Student: The target is a glyoxalase/bleomycin resistance protein/dioxygenase domain from Rhodobacterales.

Its sequence: MAEPVTKTVTVPLTPERAFRLFTEEMASWWPLDRHAVSAEDGGAKDVTVPAEIGAQIFETTPSGKKVPWGRVTEHRPGHRFATSWHPGRPEAEATQVEVTFDAVADGTRVTLVHSGWQALGAQQTSLRDQYQNGWDTVFVQLFAAQARRCALEPTH

The starting minibinder, 63 residues long: QPNLSEFFMFFTEEGFEKRYKKYLRIEKKYLKEKEKNGKPDPELERSYFARKKFFGEFFAALQ

Structure prediction before any mutation:
């Protein structure tokens, strides 16, 4: 039904460093004041991306409340990260986010694919279109900008 | 003009309207408690002002 969203950036980091930035350091680039389940209620102060398969990705509010976004389905440092994805929705409505890291001459090509929209039934086109635009800001602009800042560090 | 996806990509237009209606209910409860008791419940007050700020910023960006 609704087609996958695909976004690609090339960042001046090794695949292993880009992987850590995308996963372990998501809080350093994710706009937690707006793109969070709790955005209207004070936002999130943190987001946690665990390494363990089946563990939850979640935001943490200033009061310490944890709100799930999905569950890790693949965790291959420097190669591939995948998760179910249902922020603000029941797990039964989860979509799938997959991120791959490929070494290239100038660093790492990072490709994000968001699919599985059929789980949302009648809302699949409208939510897919939201993510099509939102990933341009969150991934194409903000992740890539943070990667460029990290590349200026002595041990990027 | 900014659109919904620029502010929060997790919600559809329907989801935004549902959350705005919740904000209006919280506002009504806050104002009623303030009038009756002088000092509303601290969590109600926190939630009201957080939501007021969020929706205020969204509507300001539309102008």

What is the site like?

Tutor: It combines target loops around H35, E40 and R89, strand residues W69 and W85, and a helical stretch from Q123 to V138. The binder meets it with an N-terminal loop and two helices. All structures here are computer models, and the outcomes are predictions drawn from them, not measurements.

Student: What do binder edits E6->D and G15->D do?

Tutor: They are predicted to improve binding. Loop residue E6 only grazes the target's R34 and H35, whereas D6 makes a backbone hydrogen bond to H35. In helix 1, G15 has no steady partner, but D15 forms a salt bridge with the target's R89. Either could help, and both carry forward in the running best.

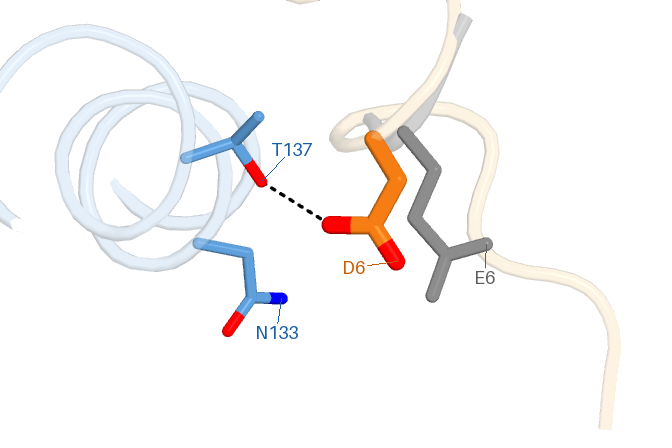
E6->D near target N133 and T137, with the old side chain gray, the new one orange and target residues blue. The close-ups each come from a single predicted structure, whose polar contacts are dashed; a bond that most other predictions lack is treated as absent in the text.

Student: What about F10->Y with D15->S?

Tutor: This variant is predicted to impair binding. Binder loop residue F10 fills a largely hydrophobic pocket formed by the target's W30, H35, A36, V37, W69, W85, P87 and Y131. Tyrosine keeps only H35 and Y131, perhaps because its hydroxyl fits poorly. S15 also gives up the R89 salt bridge.

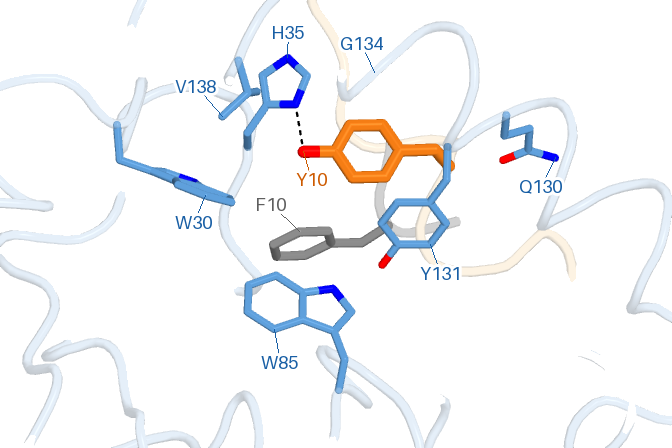
F10->Y with target W30, H35, W85 and Y131.

Student: And F7->E, R51->N and F54->Y?

Tutor: They are predicted to impair binding sharply. Loop position 7 trades packing against the target's R34 for a salt bridge. In helix 2, N51 hydrogen-bonds to the target's E40 and D41 but loses arginine's salt bridges, while Y54 keeps phenylalanine's partners, A39 and E40. These contacts don't explain so large a drop.

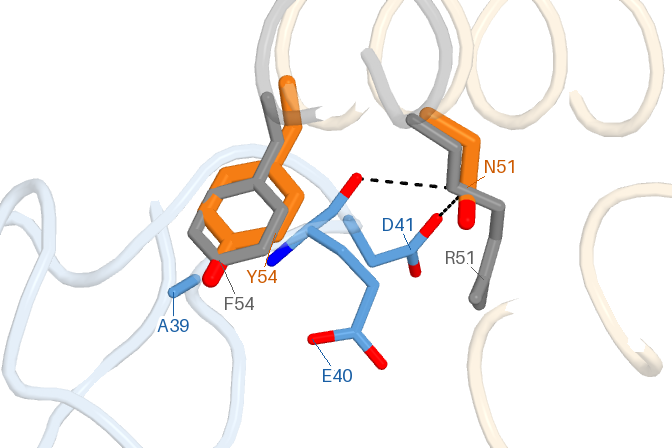
R51->N and F54->Y beside target A39, E40 and D41.

Student: How do M9->L and A50->K fare?

Tutor: The prediction is greatly impaired binding. Binder loop residue M9 nestles among the target's W30, H35, Y131, G134, W135 and V138. Branched leucine misses W135 and V138, suggesting that methionine's reach matters. In helix 2, K50 adds target G42 to alanine's D41 contact and may also contribute.

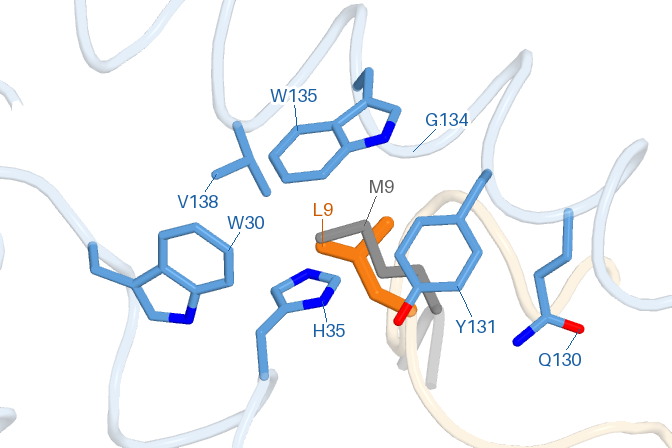
M9->L among target W30, H35, W135 and V138.

Student: What happens with F7->Y and R19->I?

Tutor: Binding is predicted to be impaired. Y7 still rests on the target's R34. In helix 1, I19 touches the target's E40 but cannot replace arginine's salt bridge, a plausible cost. Binder F8 also loses its backbone hydrogen bond to target Q130.

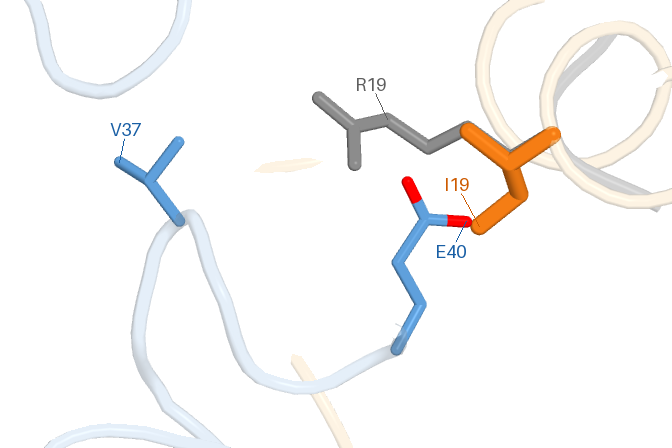
R19->I near target V37 and E40.

Student: Suppose we take M9->A and R51->G.

Tutor: That is predicted to impair binding severely. Of methionine's target partners, little alanine keeps only Y131. G51 retains a backbone hydrogen bond to the target's E40 but loses the packing and salt bridges with E40 and D41. Glycine may also loosen helix 2.

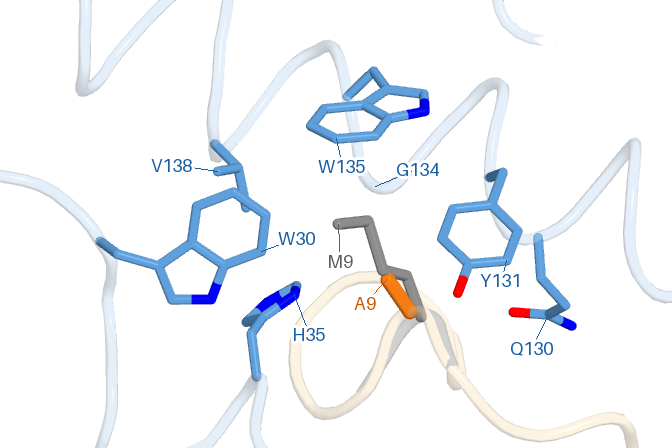
M9->A with target W30, Y131, W135 and V138.

Student: What about S5->E, T12->V and R46->V?

Tutor: They are predicted to impair binding heavily, and the binder's placement becomes too uncertain to read new contacts. In the running best, loop residues S5 and T12 touch target Q130 and hydrogen-bond to Q123, respectively, while helix 2's R46 forms a salt bridge with D41. Valine side chains can supply neither polar interaction, which may matter.

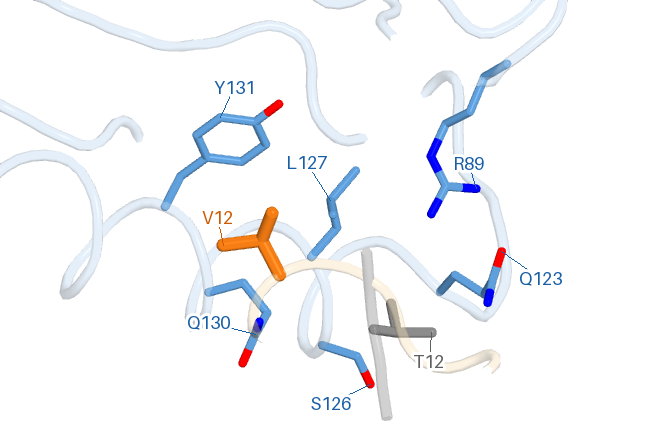
T12->V, with the variant overlaid on the earlier pose, near target Q123, S126 and L127.

Student: And F10->H with F54->N?

Tutor: Here the models predict strongly impaired binding. H10 gains hydrogen bonds to the target's H35, R89 and Y131 but loses V37 and the pocket's tryptophans. N54 swaps packing on target A39 for a hydrogen bond to its backbone. Polar bonds seem a poor substitute for hydrophobic contact here.

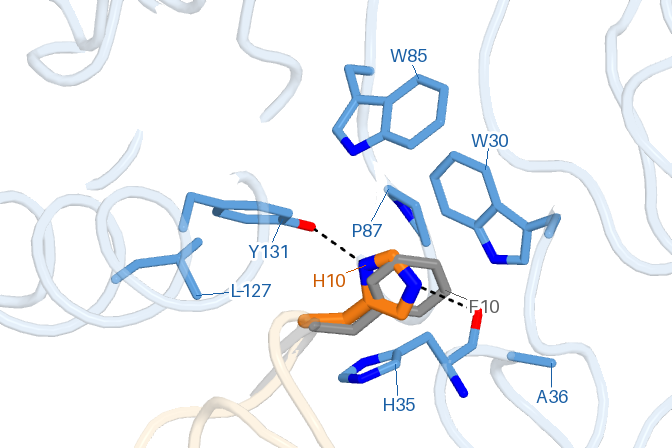
F10->H among target W30, H35, W85 and Y131.

Student: What do L4->K, F10->M and F11->P do?

Tutor: These loop edits are predicted to impair binding greatly. K4 touches the target's Q130 as leucine does, but M10 leaves the pocket. P11, lacking an amide hydrogen, loses its backbone bond to Q130 and rests on L127. Binder F8 moves against target W30, Y131 and G134, suggesting a rearranged loop.

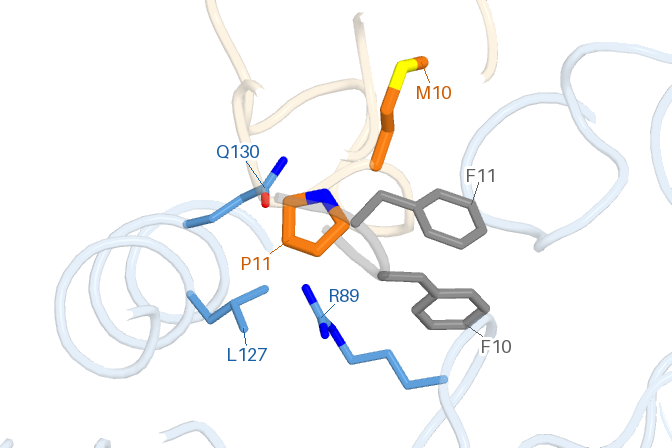
F10->M and F11->P, with the old binder overlaid on the new pose, near target R89, L127 and Q130.

Student: How about D6->E, F7->Y and F10->Y?

Tutor: Together they are predicted to impair binding. E6 keeps the backbone bond to the target's H35, and Y7 stays against R34. Y10 hydrogen-bonds to H35's backbone but again loses W30, W69 and W85, making it the likeliest cause.

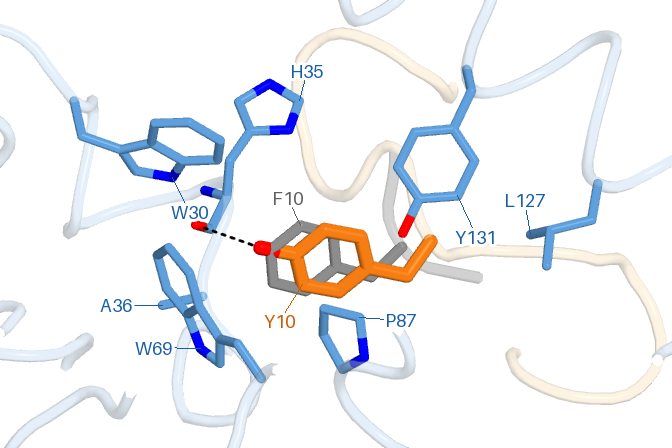
F10->Y near target W30, H35, W69 and Y131.

Student: And F7->Y, F8->T and R51->N?

Tutor: They are predicted to leave binding about unchanged, so the running best stays. Y7 keeps its contact with target R34. In the loop, T8 exchanges phenylalanine's packing on R34, A36 and A39 for a hydrogen bond to R34's backbone. N51 again replaces salt bridges with hydrogen bonds. Unless these edits offset one another, that points to F7->E or F54->Y in the earlier R51->N variant.

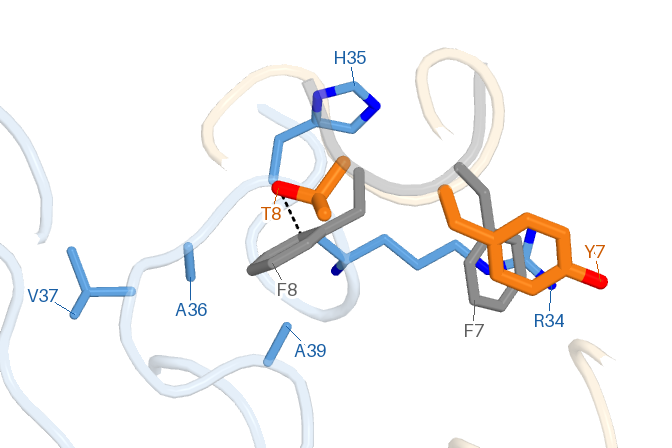
F8->T and F7->Y beside target R34, A36 and A39.

Student: What comes of F8->H and F54->Q?

Tutor: A large impairment of binding is predicted. H8 keeps its backbone bond to the target's Q130 but loses phenylalanine's packing. Q54 loses target A39, and the binder's R46 and R51 lose some of their contact with D41. Since T8 is tolerated without that packing, position 54 is the stronger suspect.

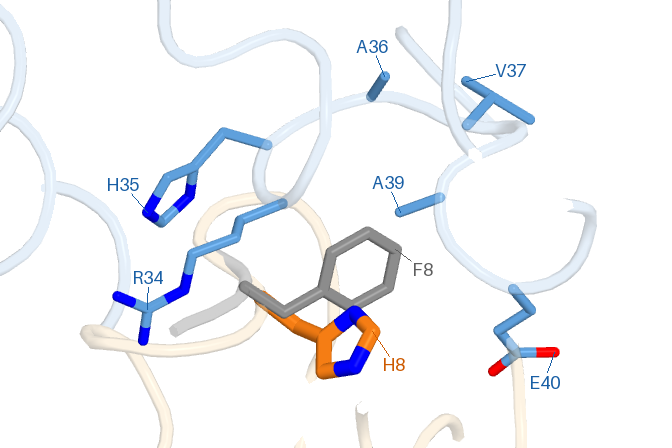
F8->H near target R34, A36 and A39.

Student: What about T12->D, F16->M and F58->L?

Tutor: This variant is predicted to improve binding and becomes the running best. D12 keeps threonine's contacts and adds a hydrogen bond to the target's S126, while binder D15 gains one to Q123, although L4 and S5 leave Q130. Positions 16 and 58, in helices 1 and 2, have no steady target contact before or after. Aspartate's fit to these polar groups may explain the gain, but indirect effects are possible.

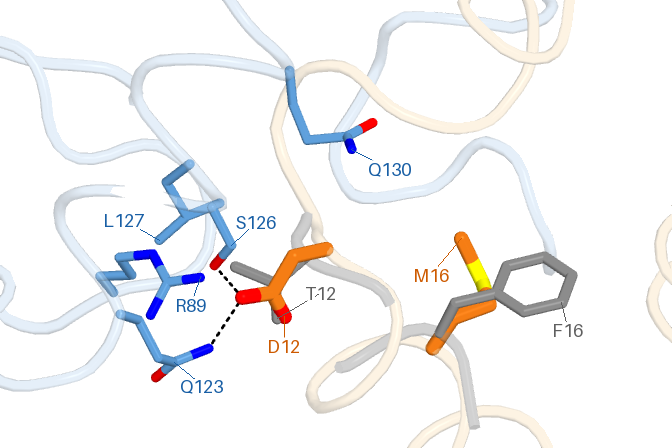
T12->D and F16->M with target Q123, S126 and L127.

Student: From there, what do F8->Q, R19->H and S47->N do?

Tutor: They are predicted to impair binding. Q8 trades packing on the target's Q130 for hydrogen bonds to the backbone of R34 and A36. H19 hydrogen-bonds to E40 but loses arginine's salt bridge and its bond to V37's backbone. In helix 2, N47 loses serine's hydrogen bond to D41. A looser hold on this acidic target loop may be responsible.

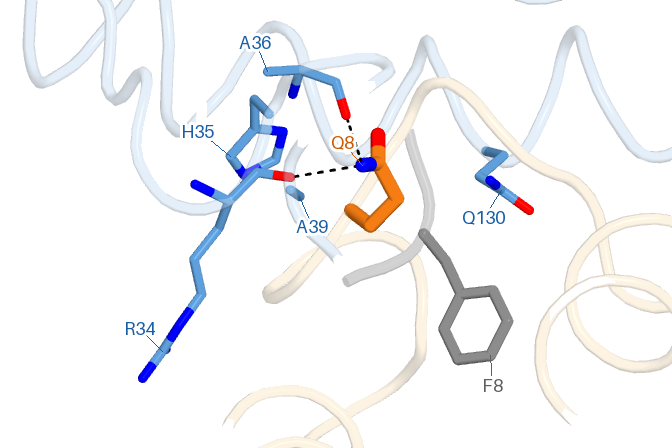
F8->Q near target R34, A36 and Q130.

Student: And M9->P with D12->T?

Tutor: Binding is predicted to be badly impaired. P9 keeps only the target's H35 and Y131, and T12 loses S126. Because earlier running bests have threonine there, the short, rigid proline probably costs more.

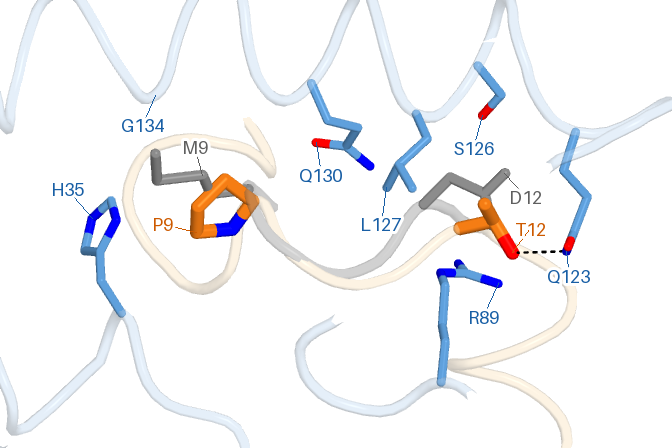
M9->P and D12->T near target H35, Q123, S126 and G134.

Student: How do D6->G, D15->T and A50->H fare?

Tutor: The predicted effect is impaired binding. D6 only brushes the target in this running best, while G6 makes a backbone bond to H35. H50 reaches target G42 as well as D41. T15 keeps the Q123 hydrogen bond but loses the R89 salt bridge, which may outweigh those gains.

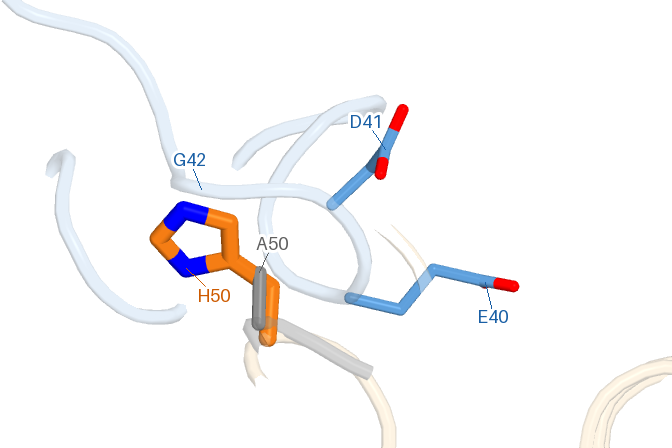
A50->H beside target E40, D41 and G42.

Student: What about D6->H and A50->Y?

Tutor: They are predicted to impair binding. H6 skims the target's H35 and T137, where aspartate skims R34 and H35. Y50 adds contact with G42. Bulk there may be unwelcome, but the contacts offer no clear explanation.

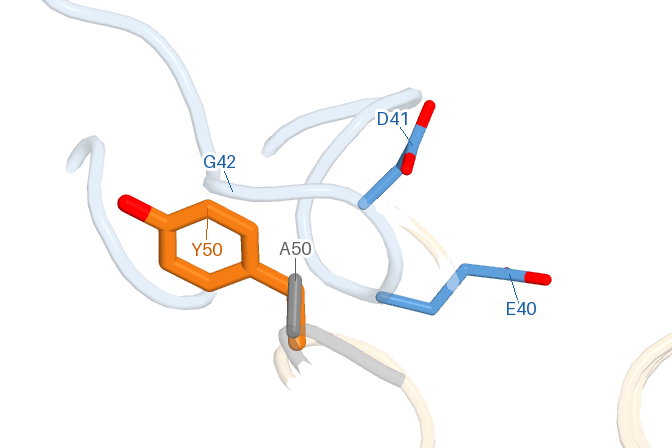
A50->Y beside target E40, D41 and G42.

Student: Which design is best overall?

Tutor: The one carrying E6->D, T12->D, G15->D, F16->M and F58->L. It is predicted to bind better than the start, with a confidently modelled interface.

Its sequence: QPNLSDFFMFFDEEDMEKRYKKYLRIEKKYLKEKEKNGKPDPELERSYFARKKFFGELFAALQ

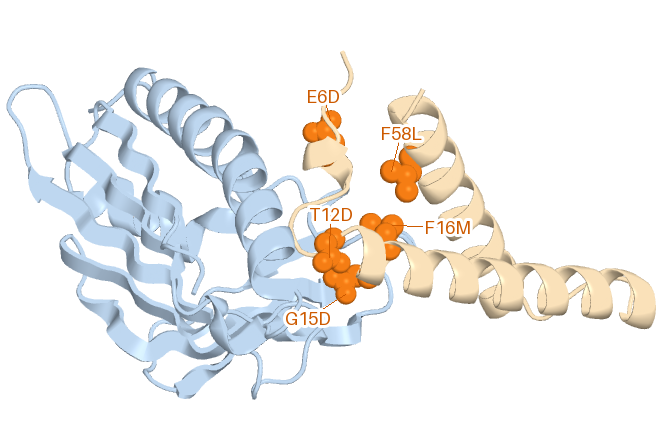
The final complex, with the target pale blue, the binder pale orange and side chains that differ from the start as orange spheres.

Student: So what does this target want from a binder?

Tutor: The predictions favor a hydrophobic loop anchor, with binder M9 reaching the target's W135 and V138, and F10 filling the pocket lined by W30, W69 and W85. Beside it, they favor aspartates at binder positions 12 and 15, facing target Q123, S126 and R89. The target's acidic E40 and D41 appear to suit binder R19, R46 and S47, with F54 resting on A39 and E40. Positions 7, 8 and 51 accept some substitutions.

These are inferences from combined edits, but the predictions argue against shortening or branching residue 9, adding polarity at 10 or 54, enlarging residue 50, and removing the charge at 15 or 19.